Engineering an Antibody Fv Against Immunity Protein Imm3

A lysine near the C terminus of Imm3, an immunity protein from Bacillota, projected from a helix into a cluster of aromatic and acidic side chains on the starting antibody. All structures and outcomes here were computed rather than measured, with each effect judged from how a prediction rated the interface.

Target sequence: MDVNFFELKFLITDSFYSQVLKNGYSYEQASGICYESFFEYVNCNSIESVIAVSTIIRLKTRHKLQLTKYDIENMKKILELLNVLHLDKILNDSESGYLEEDIQIIEYQFKELR

Starting Fv: VH: QVQLKESGPGLVAPSQSLSITCTVSGFSLTRYWMNWVRQPPGKGLEWLGMILGNGDTAYNSALKSRLSISKDNSKSQVFLKMNSLHTDDTARYYCARERAGVMRYWGQGTTLTVSS VL: DIQMTQSPASLSASVGETVTITCRASGNIDNVLAWYQQKQGKSPQLLVYYASNLADGVPSRFSGSGSGTQYSLKINSLQPEDFGSYYCQHSVTFPDTFGGGTKLEIK

Computed backbone of the complex, before any changes:
Amino acid sequence: MDVNFFELKFLITDSFYSQVLKNGYSYEQASGICYESFFEYVNCNSIESVIAVSTIIRLKTRHKLQLTKYDIENMKKILELLNVLHLDKILNDSESGYLEEDIQIIEYQFKELR
Amino acid sequence: QVQLKESGPGLVAPSQSLSITCTVSGFSLTRYWMNWVRQPPGKGLEWLGMILGNGDTAYNSALKSRLSISKDNSKSQVFLKMNSLHTDDTARYYCARERAGVMRYWGQGTTLTVSS
Amino acid sequence: DIQMTQSPASLSASVGETVTITCRASGNIDNVLAWYQQKQGKSPQLLVYYASNLADGVPSRFSGSGSGTQYSLKINSLQPEDFGSYYCQHSVTFPDTFGGGTKLEIK
Repeated sequence: MDVNFFELKFLITDSFYSQVLKNGYSYEQASGICYESFFEYVNCNSIESVIAVSTIIRLKTRHKLQLTKYDIENMKKILELLNVLHLDKILNDSESGYLEEDIQIIEYQFKELR
Repeated sequence: QVQLKESGPGLVAPSQSLSITCTVSGFSLTRYWMNWVRQPPGKGLEWLGMILGNGDTAYNSALKSRLSISKDNSKSQVFLKMNSLHTDDTARYYCARERAGVMRYWGQGTTLTVSS
Repeated sequence: DIQMTQSPASLSASVGETVTITCRASGNIDNVLAWYQQKQGKSPQLLVYYASNLADGVPSRFSGSGSGTQYSLKINSLQPEDFGSYYCQHSVTFPDTFGGGTKLEIK
């Protein structure tokens, strides 16, 4: 099973900014398009879901977007998955470091939004 | 291999201050949240507070005025300080590592007795 | 702050019996609830996380359930090694809080 953390994160990030810069969408619209375009990753209940959801939420946070009920449900789902996944066996130390930084921001936001 | 170990003074007089150290290995304190939990003899678990990966803290509201949690990331140590000790502060003190709302790893705990 | 009310406070049961321990939260905790087992003189150990997921190495005779404000830990076919104390804990908001605990004695 090949997991390419930086490639997936890059694809989502590139898609988000392409919608804004090339297609004239708002940041809010771009985030919705990312959920649709990367639906299979968001909903696969594995490391890819953690990467995809965390990337979308961090982009929304960076641009000060209000998180929706759908965002919060996806945040909870990936936080629950982190109790099953062995990140150190799936990702190298550099990938784990970047992902765990994003995770901590999501952990904090989840508690603040409740 | 994740390990947590608490160490403290064991016996302290009332009105003095407590300092307990949790020494960790197998992970970075910048990547996980650390909790302090105590248990008086024969009683249940009481959450004291926590320190986040970025150093922010949160405390049990009933004890907040007497508690201070800090850490040294380079030494892999988390510190619990408690002022103005009472005999009611006699307990076993644990540190625990949190990820995503779950305290999966706990230290063995260290006993503090507050007695004249 | 969300308070956790755990019941019963103590429970005696025979080997082979099934027992249920309950926790009630003072507000919705949205399944962000863990169960811990603590044997005499030992540190707490994680049993269940997010209300219903068993931690690695936990026997399948343990199960967690519930939603909203009502949660349960069920132990089927009790074994002698199940003696000890059980705690629920929410982590949905700051501060985290524990239930008062349930002491399980095996007859």

Numbering runs sequentially along each chain. Antibody residues are marked VH or VL, and unmarked residues belong to the target. The lysine, K111, lay against VH W33 and VL F94 and formed salt bridges with VH E98 and VL D96.

1. VH R99I with VH R104Q was expected to reduce affinity greatly relative to the starting design. VH R99 had formed a salt bridge with E107 and leaned on I103, while VH R104 had hydrogen-bonded to N83. The variant could not be placed reliably. Shorter, uncharged side chains probably failed to preserve these links, though either change could have been responsible.

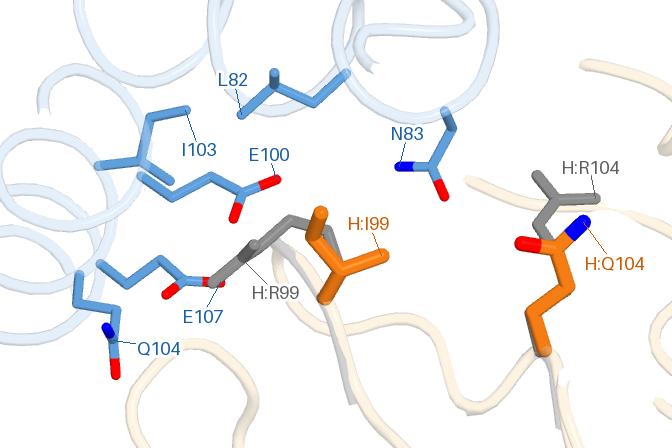
VH R99I and VH R104Q overlaid on the earlier pose near N83, I103 and E107, with old side chains gray, new ones orange and target residues blue. Each close-up shows one of several predicted models, with close polar atoms joined by dashes; only those that persist from model to model count as bonds in the text.

2. VL T93R was expected to enhance affinity greatly, and this variant became the current lead. Threonine had only rested against R114, whereas arginine also hydrogen-bonded to its backbone, plausibly through longer reach. Distant contacts shifted too: VH R97 gained a salt bridge to D88 and VH E98 lost its bridge to K111, so the benefit may not have been local.

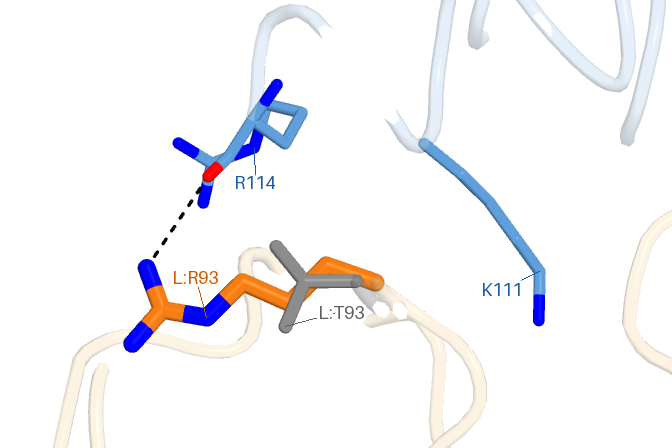
VL T93R beside target K111 and R114.

3. For VH Y32L, a large drop in affinity was predicted. The tyrosine had lain against D88 and hydrogen-bonded to N92. Leucine lacks both ring and hydroxyl, which may explain why no dependable binding pose emerged.

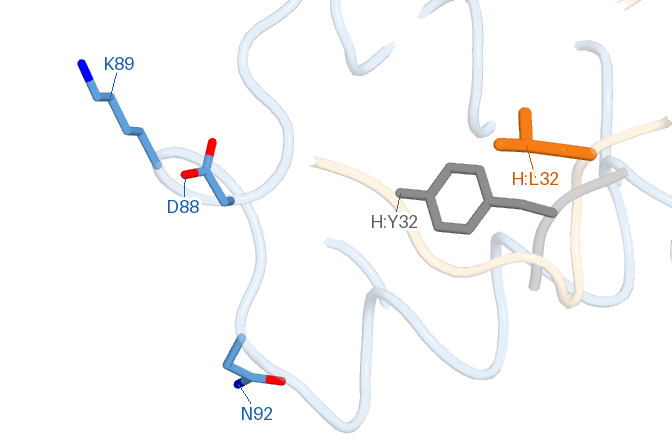
VH Y32L with target D88, K89 and N92.

4. Pairing VH T30S with VL D30N was expected to reduce affinity sharply. The pose became uncertain. VH T30 had bonded to Q104 through its backbone, which serine could also do. The likelier cause was removing the charge of VL D30, which had bridged both K76 and R114.

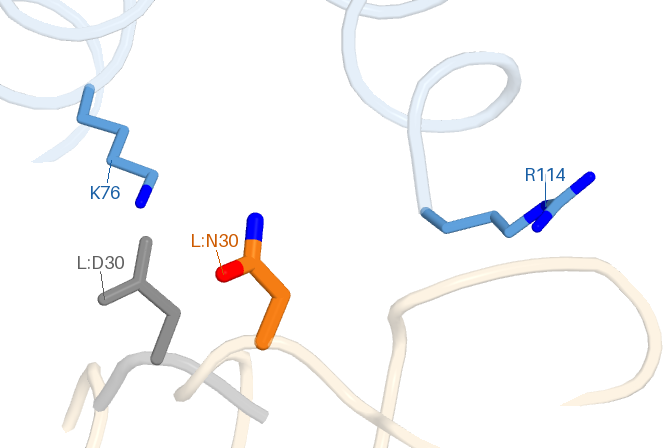
VL D30N with target K76 and R114.

5. VH G26T and VL R93Y together lowered predicted affinity steeply. VH position 26 made no consistent contact before or after. The new tyrosine lay against K111 and R114 but lacked arginine's hydrogen bond to the R114 backbone, a possible cause that this step did not isolate.

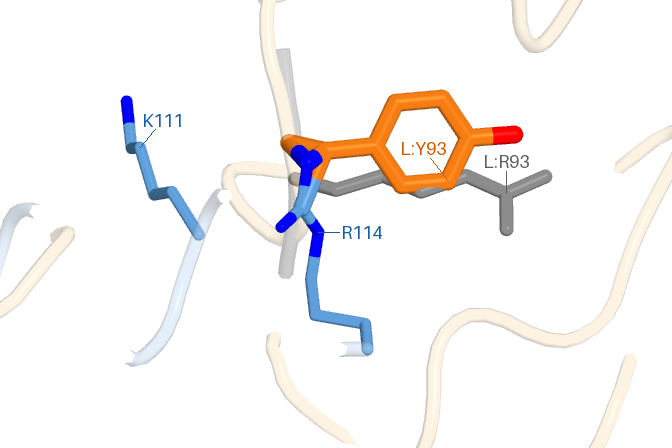
VL R93Y near target K111 and R114.

6. VH G53S left expected affinity about the same. Glycine had only grazed Q104, and serine hydrogen-bonded to it. Such a bond may merely repay the cost of displacing water. The change was not kept.

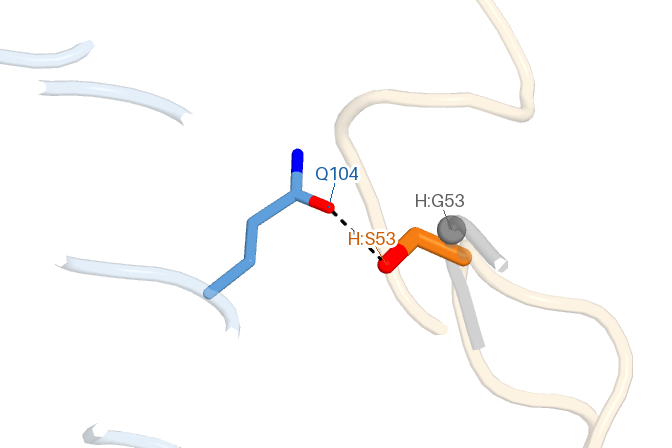
VH G53S beside target Q104.

7. With VL D30S and VL R93W, affinity was expected to fall markedly. No reliable pose was found. Serine could not replace the salt bridges to K76 and R114, and tryptophan may have been a poor substitute for the flexible arginine at the R114 backbone.

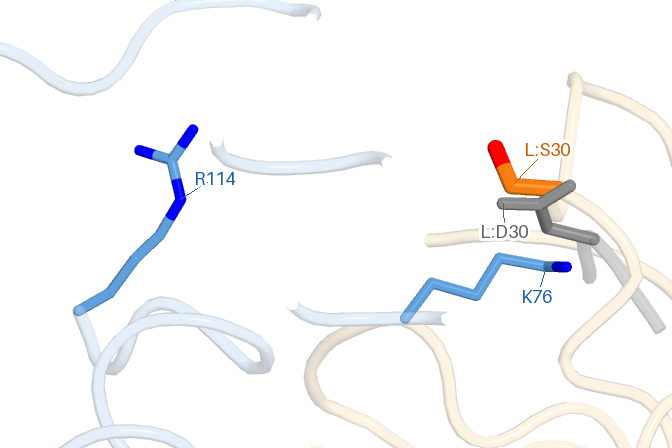
VL D30S near target K76 and R114.

8. VH A58K with VH G101L was expected to enhance affinity, and both joined VL T93R in the current lead. Neither position had touched the target consistently. Now the lysine formed a salt bridge with E112, while the leucine nestled against L79, E107, F110 and K111. The bridge from VH E98 to K111 returned, and contacts with D88 disappeared. Charge pairing and burial of nonpolar surface could each have contributed.

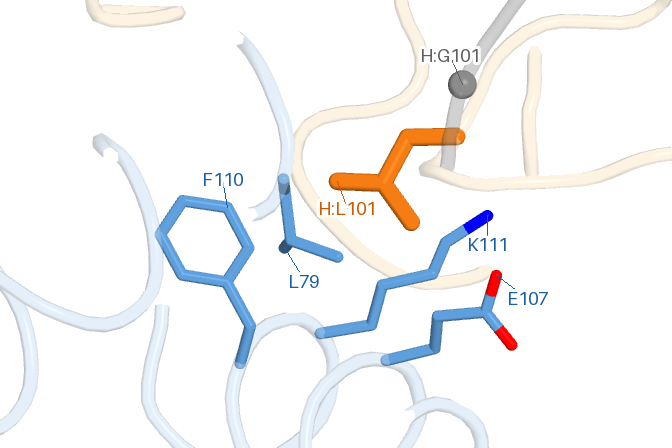
VH G101L among target L79, E107, F110 and K111.

9. Combining VH K58S with VL S91Y was predicted to reduce affinity severely. Serine gave up the E112 salt bridge, and the tyrosine, like its predecessor, only brushed K111. Bridges from VH E98 to K111 and VH R31 to E100 also vanished, suggesting a wider disturbance of the charge pairs.

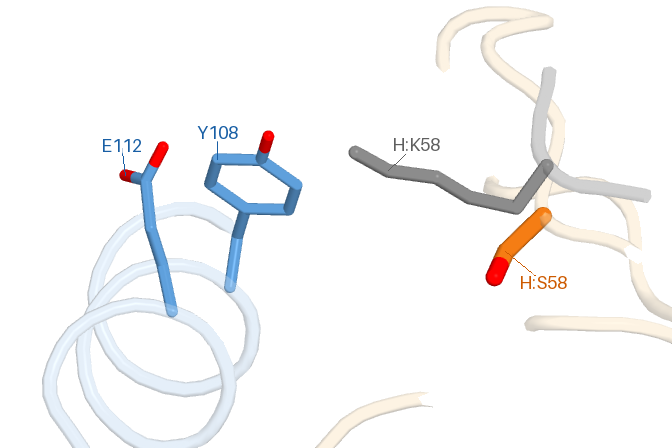
VH K58S with target Y108 and E112.

10. VH A100P was expected to reduce affinity. Proline retained contact with L79 and L82, but the position's backbone hydrogen bond now went to N83 instead of E107, and VH R99 lost its E107 salt bridge. Proline has no backbone NH to donate, which probably unsettled the loop at this glutamate.

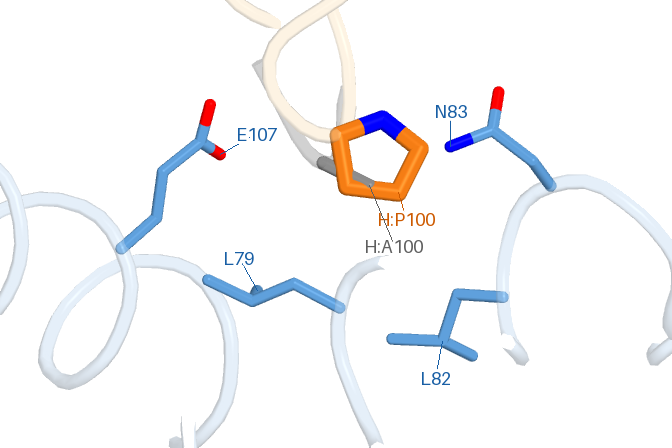
VH A100P among target L79, L82, N83 and E107.

11. VH G53H plus VL Y50K brought a large predicted loss of affinity. Histidine hydrogen-bonded to Q104, and lysine formed a salt bridge with E80. However, the tyrosine's contact with L79 was gone, as were VH L101's contact with E107 and VL D30's backbone bond to K76. The new polar links apparently did not compensate.

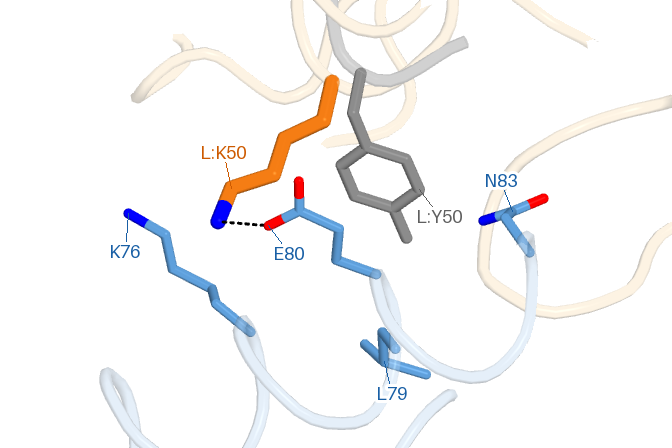
VL Y50K near target K76, L79, E80 and N83.

12. After VL Y50F, predicted affinity was essentially unchanged. Phenylalanine still covered L79 and E80 and also touched K76, suggesting that the hydroxyl was dispensable. The current lead retained tyrosine.

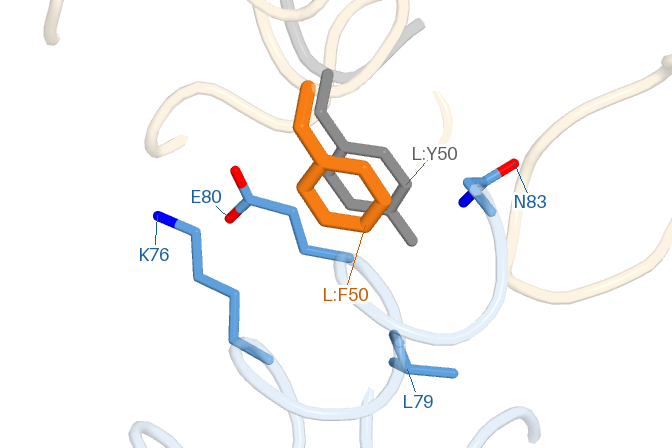
VL Y50F near target K76, L79, E80 and N83.

13. VH A100Y with VL Y49E was expected to have little effect on affinity. The new tyrosine kept the backbone bond to E107, reached N83 and I103, and hydrogen-bonded to E100. VL E49 preserved contact with N83. Lost packing by VH R31, VH R99 and VH L101 may have offset the gains, and neither change was kept.

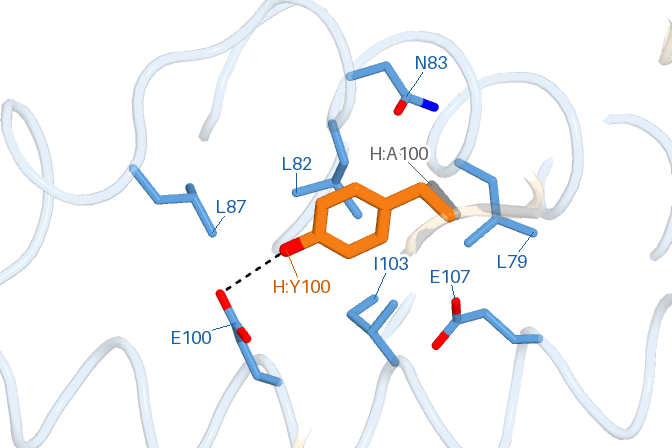
VH A100Y among target L79, L82, N83, E100, I103 and E107.

14. VH W33E and VL Y50R were jointly expected to reduce affinity greatly. The tryptophan had hydrogen-bonded to Q104 and spread across E107, Y108 and K111, while the tyrosine had covered L79 and E80. Without these rings, the complex could not be modelled confidently. A glutamate near E107 may also have introduced repulsion.

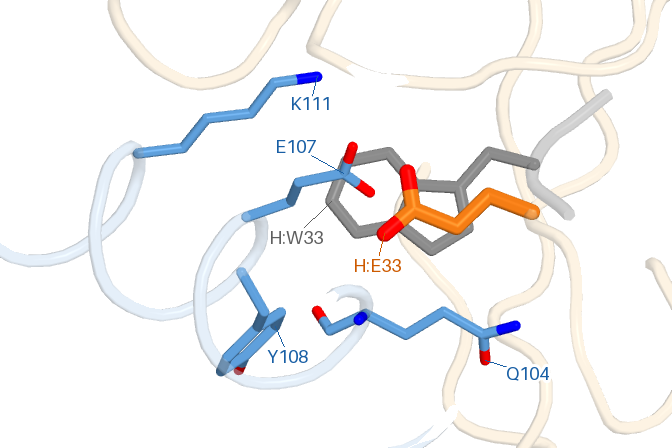
VH W33E with target Q104, E107, Y108 and K111.

15. VL N53R with the reversion VL R93T held expected affinity roughly level. VL R53 replaced a hydrogen bond to E80 with a salt bridge, and VL T93 touched R114 and bonded to the K111 backbone. Either the new bridge offset the reversion, or VL R93 mattered less in this background than in step 2. The current lead stood.

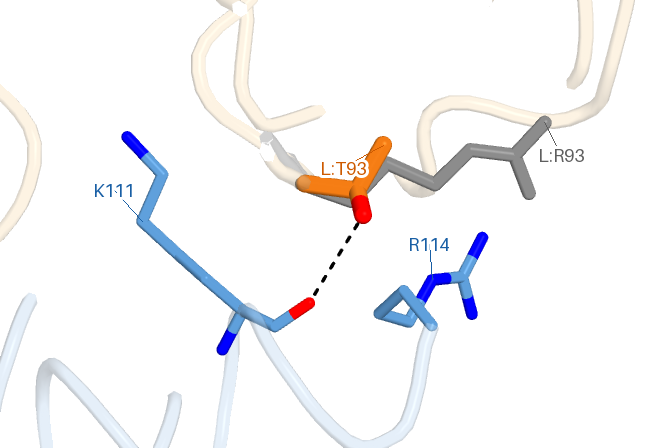
VL R93T beside target K111 and R114.

16. VL D56S made no appreciable difference to predicted affinity and was not kept. Aspartate had scarcely reached H86, and serine made no lasting contact, consistent with a peripheral position.

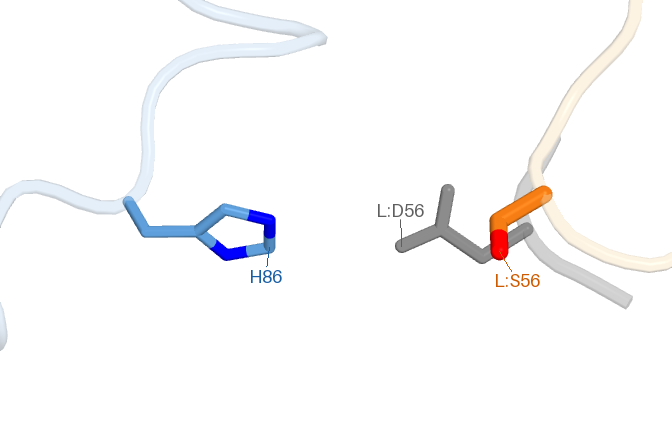
VL D56S near target H86.

The best design overall was that of step 8, carrying VL T93R, VH A58K and VH G101L. Its interface was modelled with confidence, and its expected affinity was far above that of the starting Fv.

Final Fv: VH: QVQLKESGPGLVAPSQSLSITCTVSGFSLTRYWMNWVRQPPGKGLEWLGMILGNGDTKYNSALKSRLSISKDNSKSQVFLKMNSLHTDDTARYYCARERALVMRYWGQGTTLTVSS VL: DIQMTQSPASLSASVGETVTITCRASGNIDNVLAWYQQKQGKSPQLLVYYASNLADGVPSRFSGSGSGTQYSLKINSLQPEDFGSYYCQHSVRFPDTFGGGTKLEIK

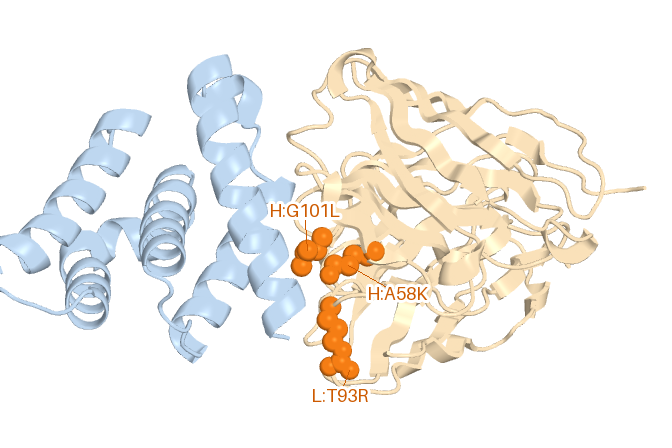
The whole final complex, with the target pale blue, the Fv pale orange and side chains that differ from the start as orange spheres.

Against Imm3, the predictions favored aromatic and aliphatic packing surrounded by complementary charges. VH W33 and VL F94 covered Y108 and K111, leucine at VH 101 reached L79 and F110, and either tyrosine or phenylalanine served at VL 50. Basic side chains at VH 31, VH 58 and VH 99 met E100, E112 and E107, respectively. Acidic ones at VH 98 and VL 96 met K111, and VL D30 paired with K76 and R114. VH Y32 and VH R104 supplied hydrogen bonds, as did arginine at VL 93, although threonine was tolerated there alongside VL R53.

The predictions disfavored leucine at VH 32 and proline at VH 100. With less certainty, because the changes came in pairs, they also argued against removing the charges at VL 30, VH 58, VH 99 or VH 104, placing aromatics at VL 93, and exchanging the rings at VH 33 or VL 50 for charged side chains.